# Substitutions in a nanobody against ZapA

The target is the bacterial cell division protein ZapA.

Target sequence: MSDAQPISVSILDKEYKVACPVGEQTALLASAEYLDSKMREVRDSGKIIGSERVAVITALNITNDLLNANQTDNGISQDLTPRLKNLESKIIQVLEDARQLEN

Starting nanobody, the first baseline: QVKLQESGGGLVQPGESLTLSCAVSVRNGYVAVMGWYRQAPGKQREMVASITRRGTTIYLDSVKGRFTVSRDNTKNTVKLQMNSLKPEDTAIYYCNAVVIGYGRGSNYWGQGTQVTVSS

A model of the two together, with the target as the first chain:
């Protein structure tokens, strides 16, 4: 039986204790890092004042991204995502290789 | 696209120390969490220590005070300093990285390095 234990995560330089089932700690830490990064993007835009407003706008952006991804057919979405990642990686690698040769 | 290169490990006597090191190469995105897992024969793989980009750490209770995880964000290198080693620390240790890119997180694993503590 896994027991939840509190772990500390840092978001906008504030510590939060979050109950976390055993075996899920690394995933929770990664989620906190992603959320923190997105909240900093909103705050650093300079248009939103107050941490509560930053959190709400960030949550709306993440929710919108989630809902747009869920509107894609599962089969098509699954097929396209790996192929797009592969193409982008090849393009970036070709550009990086060209830069290294110029050096 | 993501490469992990581990070093360290070996055979030591109880009470001795070892340092494990792992370098993570990422072309796209960033490494949100780095850390170490271990697996002893016949047991499940368990998290030993994890560290975020900003330095937040988590340790397995049985290693707290003996093991220290650290990372260098410039080199994307994670280290595990293992002090006061005990026979129950004997396991294959795996480097782990969670890489976030394009709004997605993926786990990557090293090939593992053996740590053996014997009298």
């Amino acid at each position: 039986m896994s027991d939840a234990q509190p772990i500390s995560v840092s978001i906008l330089d504030k510590e939060y204790k979050v109950a976390c089932p055993v075996g899920e700690q690394t995933a929770l830490l990664a989620s906190a890092e992603y959320l923190d990064s997105k909240m900093r993007e909103v705050r650093d835009s300079g248009k939103i004042i107050g941490s509560e407003r930053v959190a709400v706008i960030t949550a709306l952006n993440i929710t919108n991204d989630l809902l747009n991804a869920n509107q894609t057919d599962n089969g098509i979405s699954q097929d396209l995502t790996p192929r797009l990642k592969n193409l982008e990686s090849k393009i970036i690698q070709v550009l990086e290789d060209a830069r290294q040769l110029e050096n | 696209q993501v490469k992990l290169q581990e070093s360290g490990g070996g055979l030591v006597q109880p009470g001795e120390s070892l340092t494990l090191s792992c370098a993570v190469s990422v072309r796209n995105g960033y490494v949100a969490v780095m850390g170490w897992y271990r697996q002893a024969p016949g047991k499940q793989r368990e998290m030993v220590a994890s560290i975020t980009r900003r330095g937040t750490t988590i340790y397995l209770d049985s290693v707290k005070g003996r093991f220290t995880v650290s990372r260098d964000n410039t080199k994307n290198t994670v280290k595990l300093q293992m002090n006061s080693l005990k026979p129950e620390d004997t396991a294959i240790y795996y480097c782990n990285a969670v890489v976030i890119g394009y709004g997605r997180g993926s786990n990557y694993w090293g090939q593992g390095t053996q740590v053996t503590v014997s009298s």

Structures and outcomes alike are computed, not measured: each verdict on binding is a prediction that rests on how good the modelled interface looks.

## Y30H/R54S/Y102L

In CDR1, the binder's Tyr30 lightly touches the target's Glu33, Tyr34 and Ser37. In CDR2, Arg54 forms a salt bridge with target Asp13 and sits near the like-charged Arg40. Tyr102, in CDR3, has no lasting contact. What happens when they become His, Ser and Leu?

The mutant is a far poorer predicted binder, and the baseline stands. The model gives no dependable placement, so no new contacts can be read. Ser54 is uncharged and cannot keep the salt bridge, but whether that loss drives the fall cannot be told from three joint substitutions.

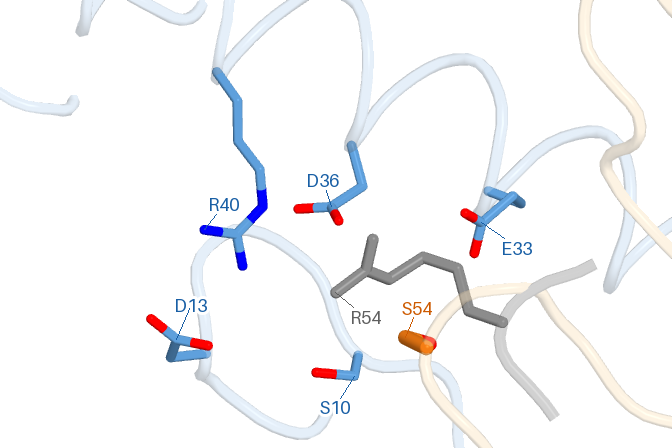
Close-up of R54S with target residues Ser10, Asp13, Glu33, Asp36 and Arg40; the old side chain is gray, the new one orange and the target's residues blue. These views use one predicted model apiece and draw its polar contacts as dashes; the text follows the consensus of the predictions, so the two can differ.

## T52D/R53Y/I100W

Two CDR2 residues of the binder meet target Glu33: Thr52 by a hydrogen bond and packing that also reaches Leu29, Arg53 by a salt bridge. In CDR3, Ile100 packs against target Tyr34. How does the interface take Asp, Tyr and Trp here?

It deteriorates in the model, and the baseline is kept. The placement is again too uncertain to list contacts. A likely reason is charge: Asp52 brings a negative group towards Glu33 while Tyr53 removes a positive one.

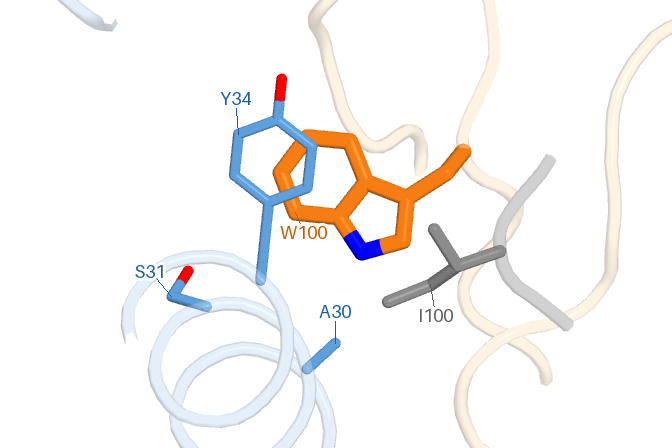
Close-up of I100W with target residues Ala30, Ser31 and Tyr34.

## R53K/Y102R/S106T

Arg53 holds its salt bridge with target Glu33, while Tyr102 and Ser106, both in CDR3, have no steady partner on the target. Does changing them to Lys, Arg and Thr help or hurt?

The mutant is a better predicted binder, so all three substitutions carry forward. Lys53 packs against Glu33, Arg102 lightly touches target Asp65, Ala69 and Thr72, and Thr106 still contacts nothing steadily. The unchanged Tyr30 now hydrogen-bonds to Glu33 and packs on it and Tyr34. Lys53 probably suits the site because it keeps a positive charge beside Glu33.

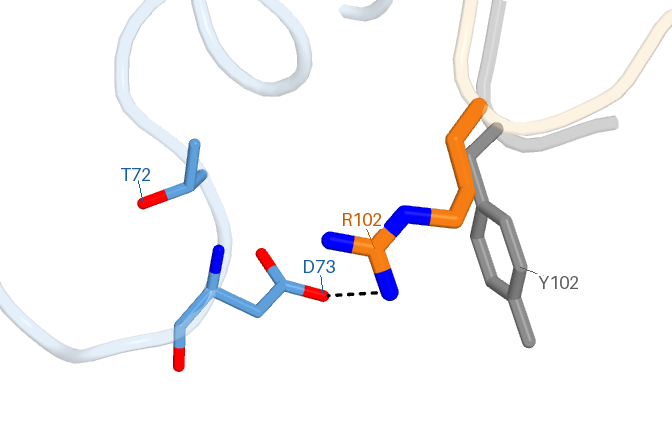
Close-up of Y102R with target residues Thr72 and Asp73, the old binder laid onto the new pose.

## Y30W/T52S/I58V

Tyr30 now packs on target Glu33, Tyr34 and Ser37 and hydrogen-bonds to Glu33. Thr52 bonds to Glu33 and packs on it and Leu29. Ile58, at the far end of CDR2, packs on target Ile7, Gln25 and Leu29. Can Trp, Ser and Val do these jobs?

The modelled interface improves, and this mutant becomes the baseline. Trp30 loses the hydrogen bond but keeps all the packing; Ser52 keeps its bond to Glu33 but leaves Leu29; Val58 keeps all three neighbours. Elsewhere, Arg54 gains a side-chain hydrogen bond to the backbone of target Ser10, and Met47 packs on Gln25. Trp's broad aromatic surface may suit the patch around Glu33, though its share of the gain is not isolated.

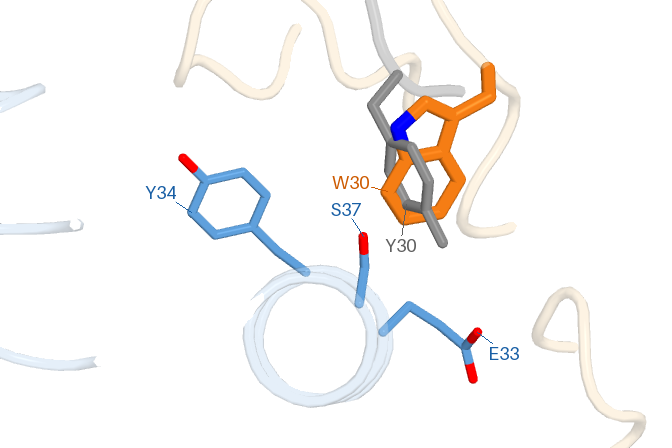
Close-up of Y30W with target residues Glu33, Tyr34 and Ser37.

## W30M/R54K/V58F

Trp30 packs on target Glu33, Tyr34 and Ser37, and Val58 on Ile7, Gln25 and Leu29. Arg54 now forms salt bridges with target Glu33 and Asp36 and bonds to Ser10's backbone, still close to Arg40. Would Met, Lys and Phe serve as well?

The mutant is expected to be a much weaker binder, and the baseline stays. Yet Met30 and Phe58 touch the same residues as before, and Lys54 keeps both salt bridges, losing only the contacts with Ser10 and the packing on Asp36. Phe58's extra bulk may strain a spot that Val fills comfortably, but the contacts do not account for so large a drop.

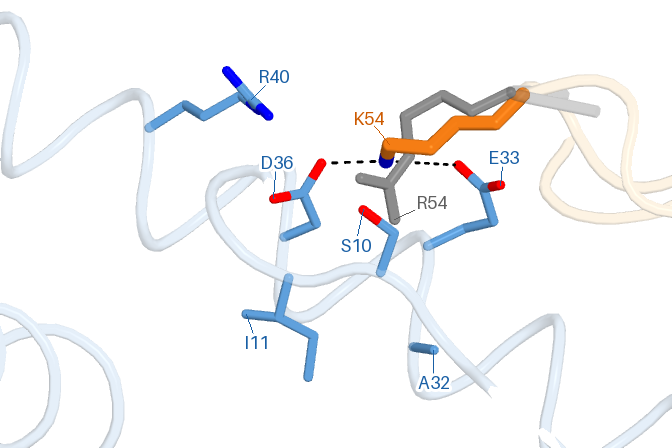
Close-up of R54K with target residues Ser10, Ile11, Ala32, Glu33, Asp36 and Arg40.

## V33T/R54S/G103Y

Val33, in CDR1, packs on target Thr26, Leu29 and Ala30. Arg54 has its salt bridges to Glu33 and Asp36, and Gly103 in CDR3 grazes Tyr34. What follows from Thr, Ser and Tyr?

The modelled interface deteriorates, so the baseline is unchanged. Thr33 no longer packs on Thr26. Ser54 hydrogen-bonds to Glu33 through both backbone and side chain, but both salt bridges are gone; Tyr103 packs on target Asp65. One plausible cost is Thr33's polar group, set against the greasy Leu29 and Ala30.

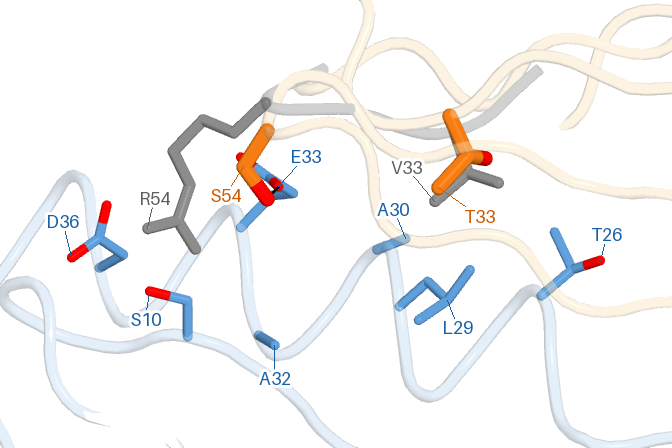
Close-up of R54S and V33T with target residues Ser10, Thr26, Leu29, Ala30, Ala32, Glu33 and Asp36.

## R54N/I100V/G103D

Arg54 still bridges target Glu33 and Asp36; Ile100 packs on Tyr34, which Gly103 only grazes. Is the interface better off with Asn, Val and Asp?

This is a far poorer predicted binder, and the baseline holds. Asn54 hydrogen-bonds to Glu33 through backbone and side chain, Val100 still packs on Tyr34, and Asp103 finds no steady partner. These contacts do not explain the size of the fall.

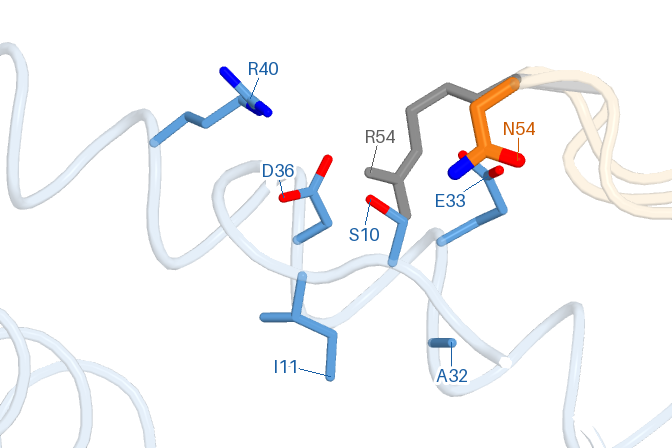
Close-up of R54N with target residues Ser10, Ile11, Ala32, Glu33, Asp36 and Arg40.

## A32M/R54S/G103A

Ala32, in CDR1, packs on target Ala30 and Glu33. Arg54 and Gly103 keep the roles just described. Is there room for Met at 32, with Ser at 54 and Ala at 103?

The interface deteriorates badly in the model, which finds no trustworthy placement; the baseline remains. Met is much longer than Ala and may not fit so close to the target, though the other two substitutions could contribute.

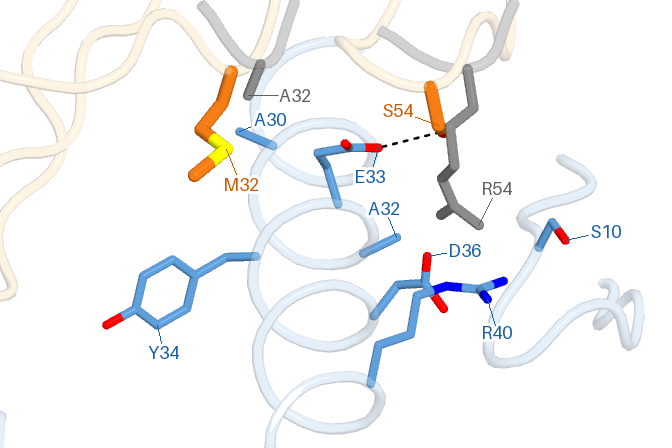
Close-up of R54S and A32M with target residues Ser10, Ala30, Ala32, Glu33, Tyr34, Asp36 and Arg40.

## S50L/R54H/V98Q

Ser50, in CDR2, hydrogen-bonds to target Thr26. Arg54 bridges Glu33 and Asp36, and Val98 in CDR3 packs on Ala30. What do Leu, His and Gln do in their places?

The mutant is expected to bind far more weakly, without a reliable pose, and is not carried forward. Leu50 has no polar group with which to replace Ser50's hydrogen bond, a probable part of the loss.

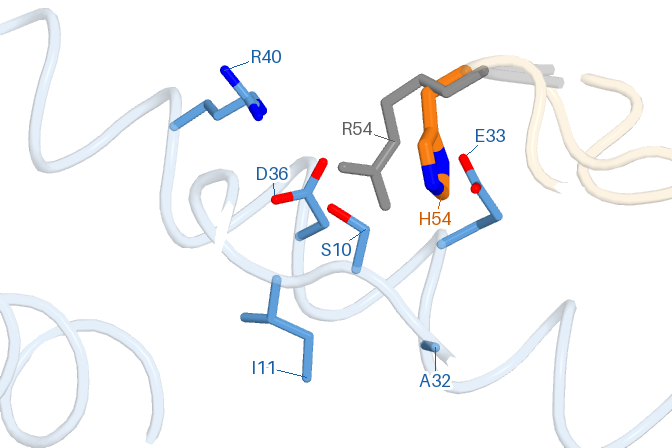
Close-up of R54H with target residues Ser10, Ile11, Ala32, Glu33, Asp36 and Arg40.

## A32G/V33L/S50T

These substitutions are modest in size. Ala32 packs on target Ala30 and Glu33, Val33 on Thr26, Leu29 and Ala30, and Ser50 bonds to Thr26. Are Gly, Leu and Thr close enough substitutes?

By prediction they are not: the mutant is a far poorer binder with no clear placement, and the baseline stays. Thr50 retains a hydroxyl, so size may matter more than polarity here, but no single substitution can be blamed.

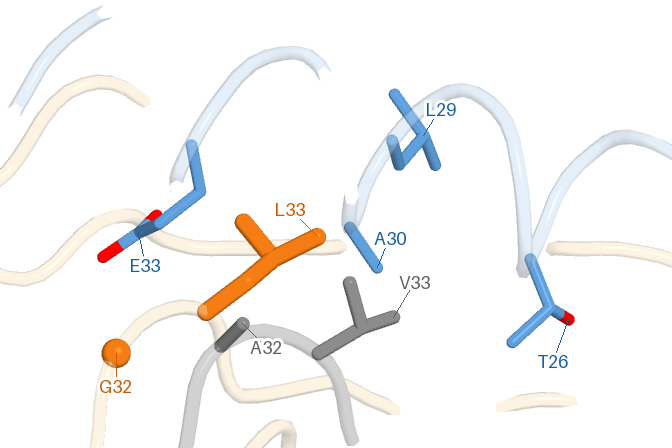
Close-up of V33L and A32G with target residues Thr26, Leu29, Ala30 and Glu33.

## W30N/S50Q/S52Y

Trp30 packs on target Glu33, Tyr34 and Ser37; Ser50 bonds to Thr26; Ser52 bonds to and packs on Glu33. Can Asn, Gln and Tyr take over?

The modelled interface deteriorates greatly, its pose is unresolved, and the baseline is retained. Asn30 lacks the aromatic surface that Trp offers, which may be one cause among several.

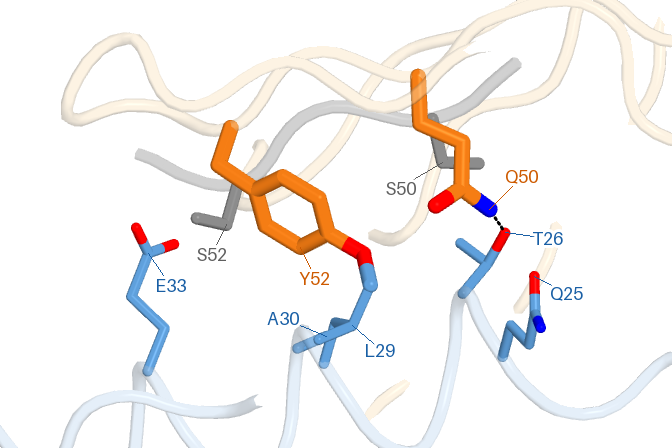
Close-up of S52Y and S50Q with target residues Gln25, Thr26, Leu29, Ala30 and Glu33.

## R54A/T56N/G105A

Arg54 has salt bridges to target Glu33 and Asp36 and a hydrogen bond to Ser10's backbone. Thr56, also in CDR2, packs on Leu29, and Gly105 in CDR3 has no steady contact. What becomes of the interface with Ala, Asn and Ala?

It improves, and the mutant is the new baseline. Ala54 gives up the salt bridges but hydrogen-bonds to Glu33 through its backbone, as Lys53 now does. Asn56's side chain bonds to the backbone of target Ser8 and Ser10, with further hydrogen bonds to Ser10 and Glu15 and packing on Ser8 and Val9. Ala105 remains without a partner. Asn56's polar amide probably suits this hydrogen-bonding strand, although the gain belongs to the trio.

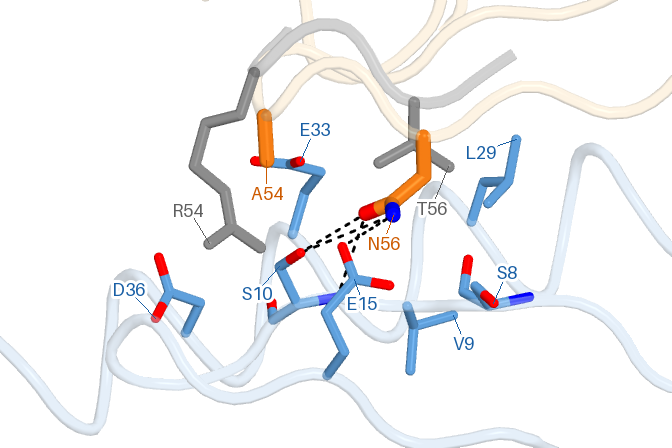
Close-up of R54A and T56N with target residues Ser8, Val9, Ser10, Glu15, Leu29, Glu33 and Asp36.

## S52V/N56Y/N96Y

Ser52 bonds to target Glu33, Asn56 holds Ser8, Ser10 and Glu15, and Asn96 in CDR3 grazes Thr26. Is more bulk, as Val, Tyr and Tyr, worth having?

The mutant is a much poorer predicted binder, and the baseline stands. Val52 packs on Leu29 and Glu33 without a hydrogen bond, Tyr56 keeps only its bond to Ser8's backbone, and Tyr96 packs on Thr26. Ser50 also loses its bond to Thr26. The added packing seems not to repay the lost polar contacts.

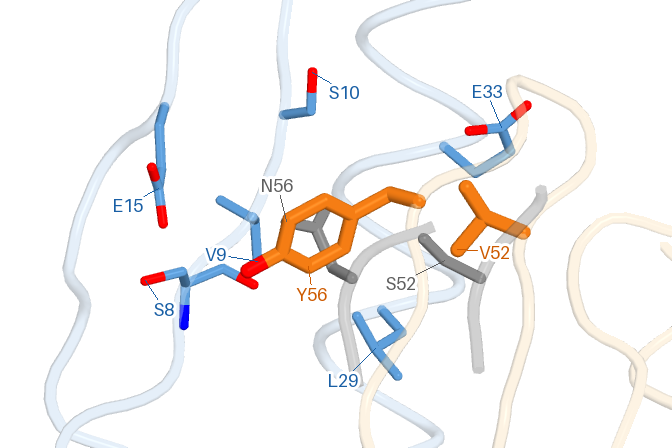
Close-up of N56Y and S52V with target residues Ser8, Val9, Ser10, Glu15, Leu29 and Glu33.

## S50G/K53R/N56Q

Ser50 bonds to target Thr26, Lys53's backbone bonds to Glu33, and Asn56 holds Ser8, Ser10 and Glu15. How do Gly, Arg and Gln compare?

They are expected to make a much weaker binder, so the baseline is kept. Arg53 even adds a salt bridge with Glu33. But Gly50, with no side chain to bond to Thr26, only grazes it and Leu29, and Gln56 keeps just the bond to Glu15. Those lost hydrogen bonds probably outweigh the added salt bridge.

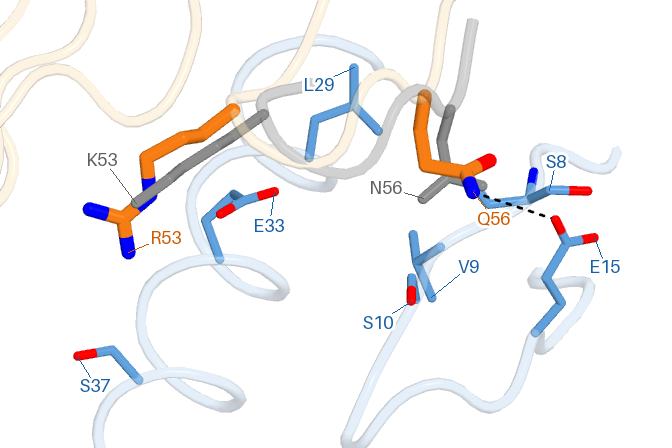
Close-up of N56Q and K53R with target residues Ser8, Val9, Ser10, Glu15, Leu29, Glu33 and Ser37.

## A32V/V33G/G103V

Ala32 packs on target Glu33, Val33 on Thr26, Leu29 and Ala30, and Gly103 grazes Tyr34. What if they become Val, Gly and Val?

The modelled interface deteriorates sharply and the binder settles in a different pose; the baseline does not change. Val32 packs on Ala30 instead of Glu33, Gly33 grazes Thr26 and Ala30, and Val103 packs on target Leu66 and Asn70. Gly33 offers no hydrophobic side chain, which may loosen the original grip.

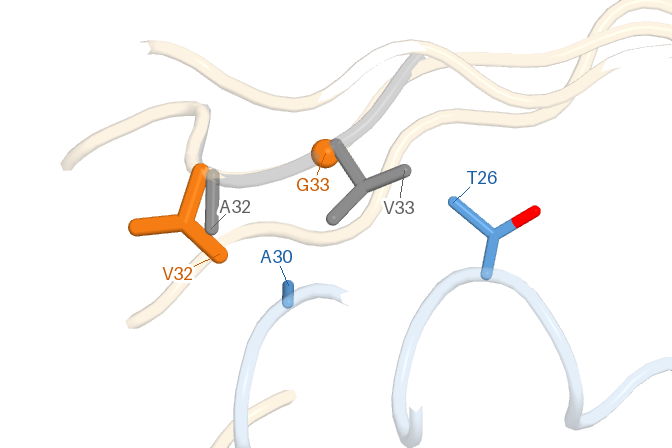
Close-up of V33G and A32V with target residues Thr26 and Ala30, the old binder laid onto the new pose.

## N56Q/N96K/I100D

Asn56 keeps its hydrogen bonds to target Ser8, Ser10 and Glu15, Asn96 grazes Thr26, and Ile100 packs on Tyr34. Do Gln, Lys and Asp preserve the interface?

The prediction is a far poorer binder with no settled pose, and the baseline remains. Asp100 swaps a hydrophobic side chain for a charged one beside Tyr34, a likely handicap.

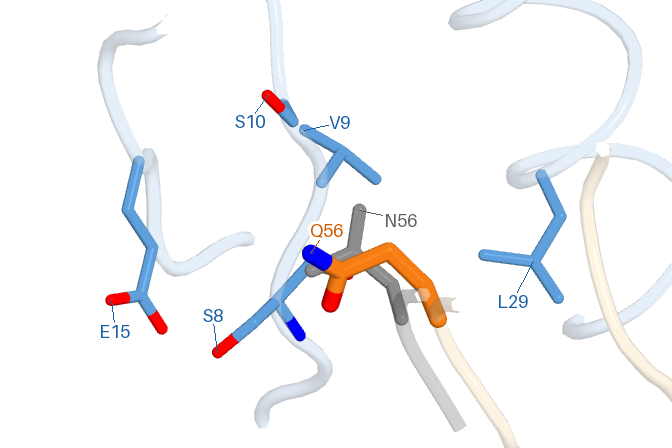
Close-up of N56Q with target residues Ser8, Val9, Ser10, Glu15 and Leu29.

## W30L/V33Y/V58M

Trp30 packs on target Glu33 and Ser37, Val33 on Thr26, Leu29 and Ala30, and Val58 on Ile7 and Gln25. Will other hydrophobic or aromatic residues, Leu, Tyr and Met, do?

The mutant is expected to be a much weaker binder, no pose is dependable, and the baseline holds. Tyr33 is far larger than Val and may not fit against the helix.

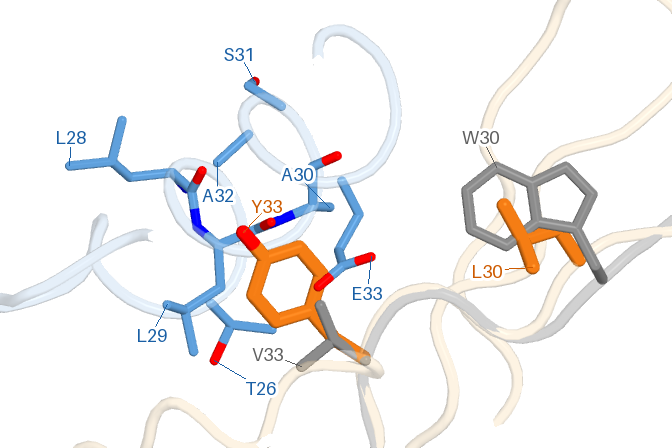
Close-up of V33Y and W30L with target residues Thr26, Leu28, Leu29, Ala30, Ser31, Ala32 and Glu33, the variant laid onto the earlier design's pose.

## W30F/A54G/N56G

Trp30 packs on target Glu33 and Ser37, Ala54's backbone bonds to Glu33, and Asn56 bonds to Ser8, Ser10 and Glu15. What do Phe, Gly and Gly change?

The interface deteriorates greatly in the model, and the baseline stays. Phe30 and Gly54 keep the old contacts, but Gly56 merely grazes Ser8 and Leu29. Without a side chain it cannot replace Asn56's hydrogen bonds, the clearest loss seen.

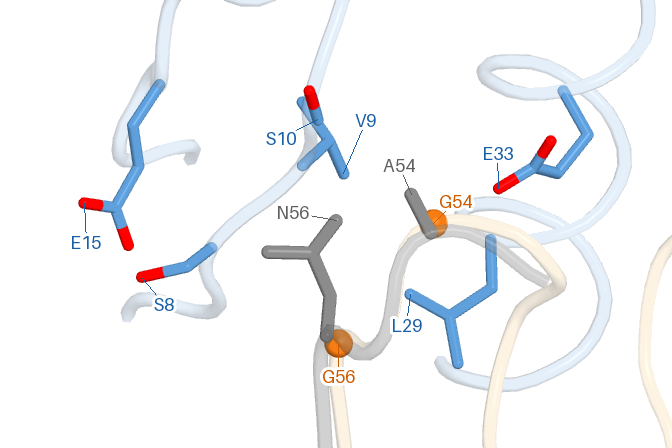
Close-up of N56G and A54G with target residues Ser8, Val9, Ser10, Glu15, Leu29 and Glu33.

## The best design and what ZapA wants

The best design is the R54A/T56N/G105A mutant, which also carries R53K/Y102R/S106T and Y30W/T52S/I58V. It is a far better predicted binder than the start, with moderate confidence in its modelled interface.

Final sequence: QVKLQESGGGLVQPGESLTLSCAVSVRNGWVAVMGWYRQAPGKQREMVASISKAGNTVYLDSVKGRFTVSRDNTKNTVKLQMNSLKPEDTAIYYCNAVVIGRGRATNYWGQGTQVTVSS

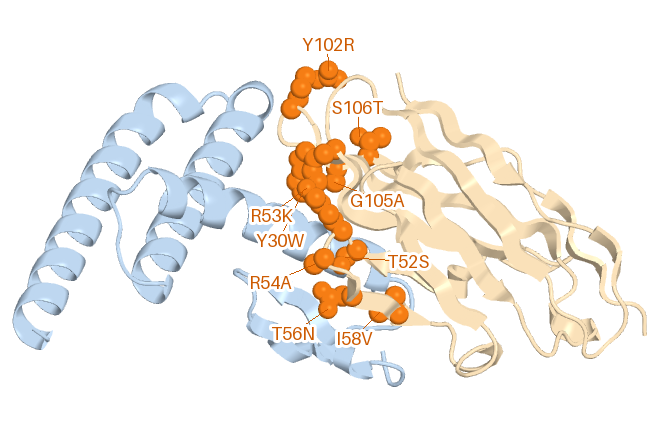
The whole final complex, target pale blue and binder pale orange, with the side chains that differ from the start as orange spheres.

The predictions favor a compact centre facing the target's helix. Position 33 wants Val against Thr26, Leu29 and Ala30: Thr, Leu, Gly and Tyr all appear in poorer mutants. Position 32 favors Ala, and position 50 favors Ser, whose hydrogen bond reaches Thr26.

Around Glu33, the predictions favor a broad aromatic residue at 30, a small hydroxyl residue at 52 and Lys at 53. Avoid a negative charge at 52. Position 54 is less clear: Arg's salt bridges look useful, yet Ala belongs to the best design, while Ser, Asn, Lys, His and Gly appear only in poorer mutants.

At the target's strands, position 56 favors Asn for its hydrogen bonds to Ser8, Ser10 and Glu15; Gln, Tyr and Gly lose most or all of them where a pose can be read. Position 58 favors a branched hydrophobic residue, Ile or Val, over Phe or Met. In CDR3, the predictions favor keeping Val98 on Ala30, Ile100 on Tyr34, and Gly at 103.

Substitutions always came in threes, so these are preferences, not proofs about single residues.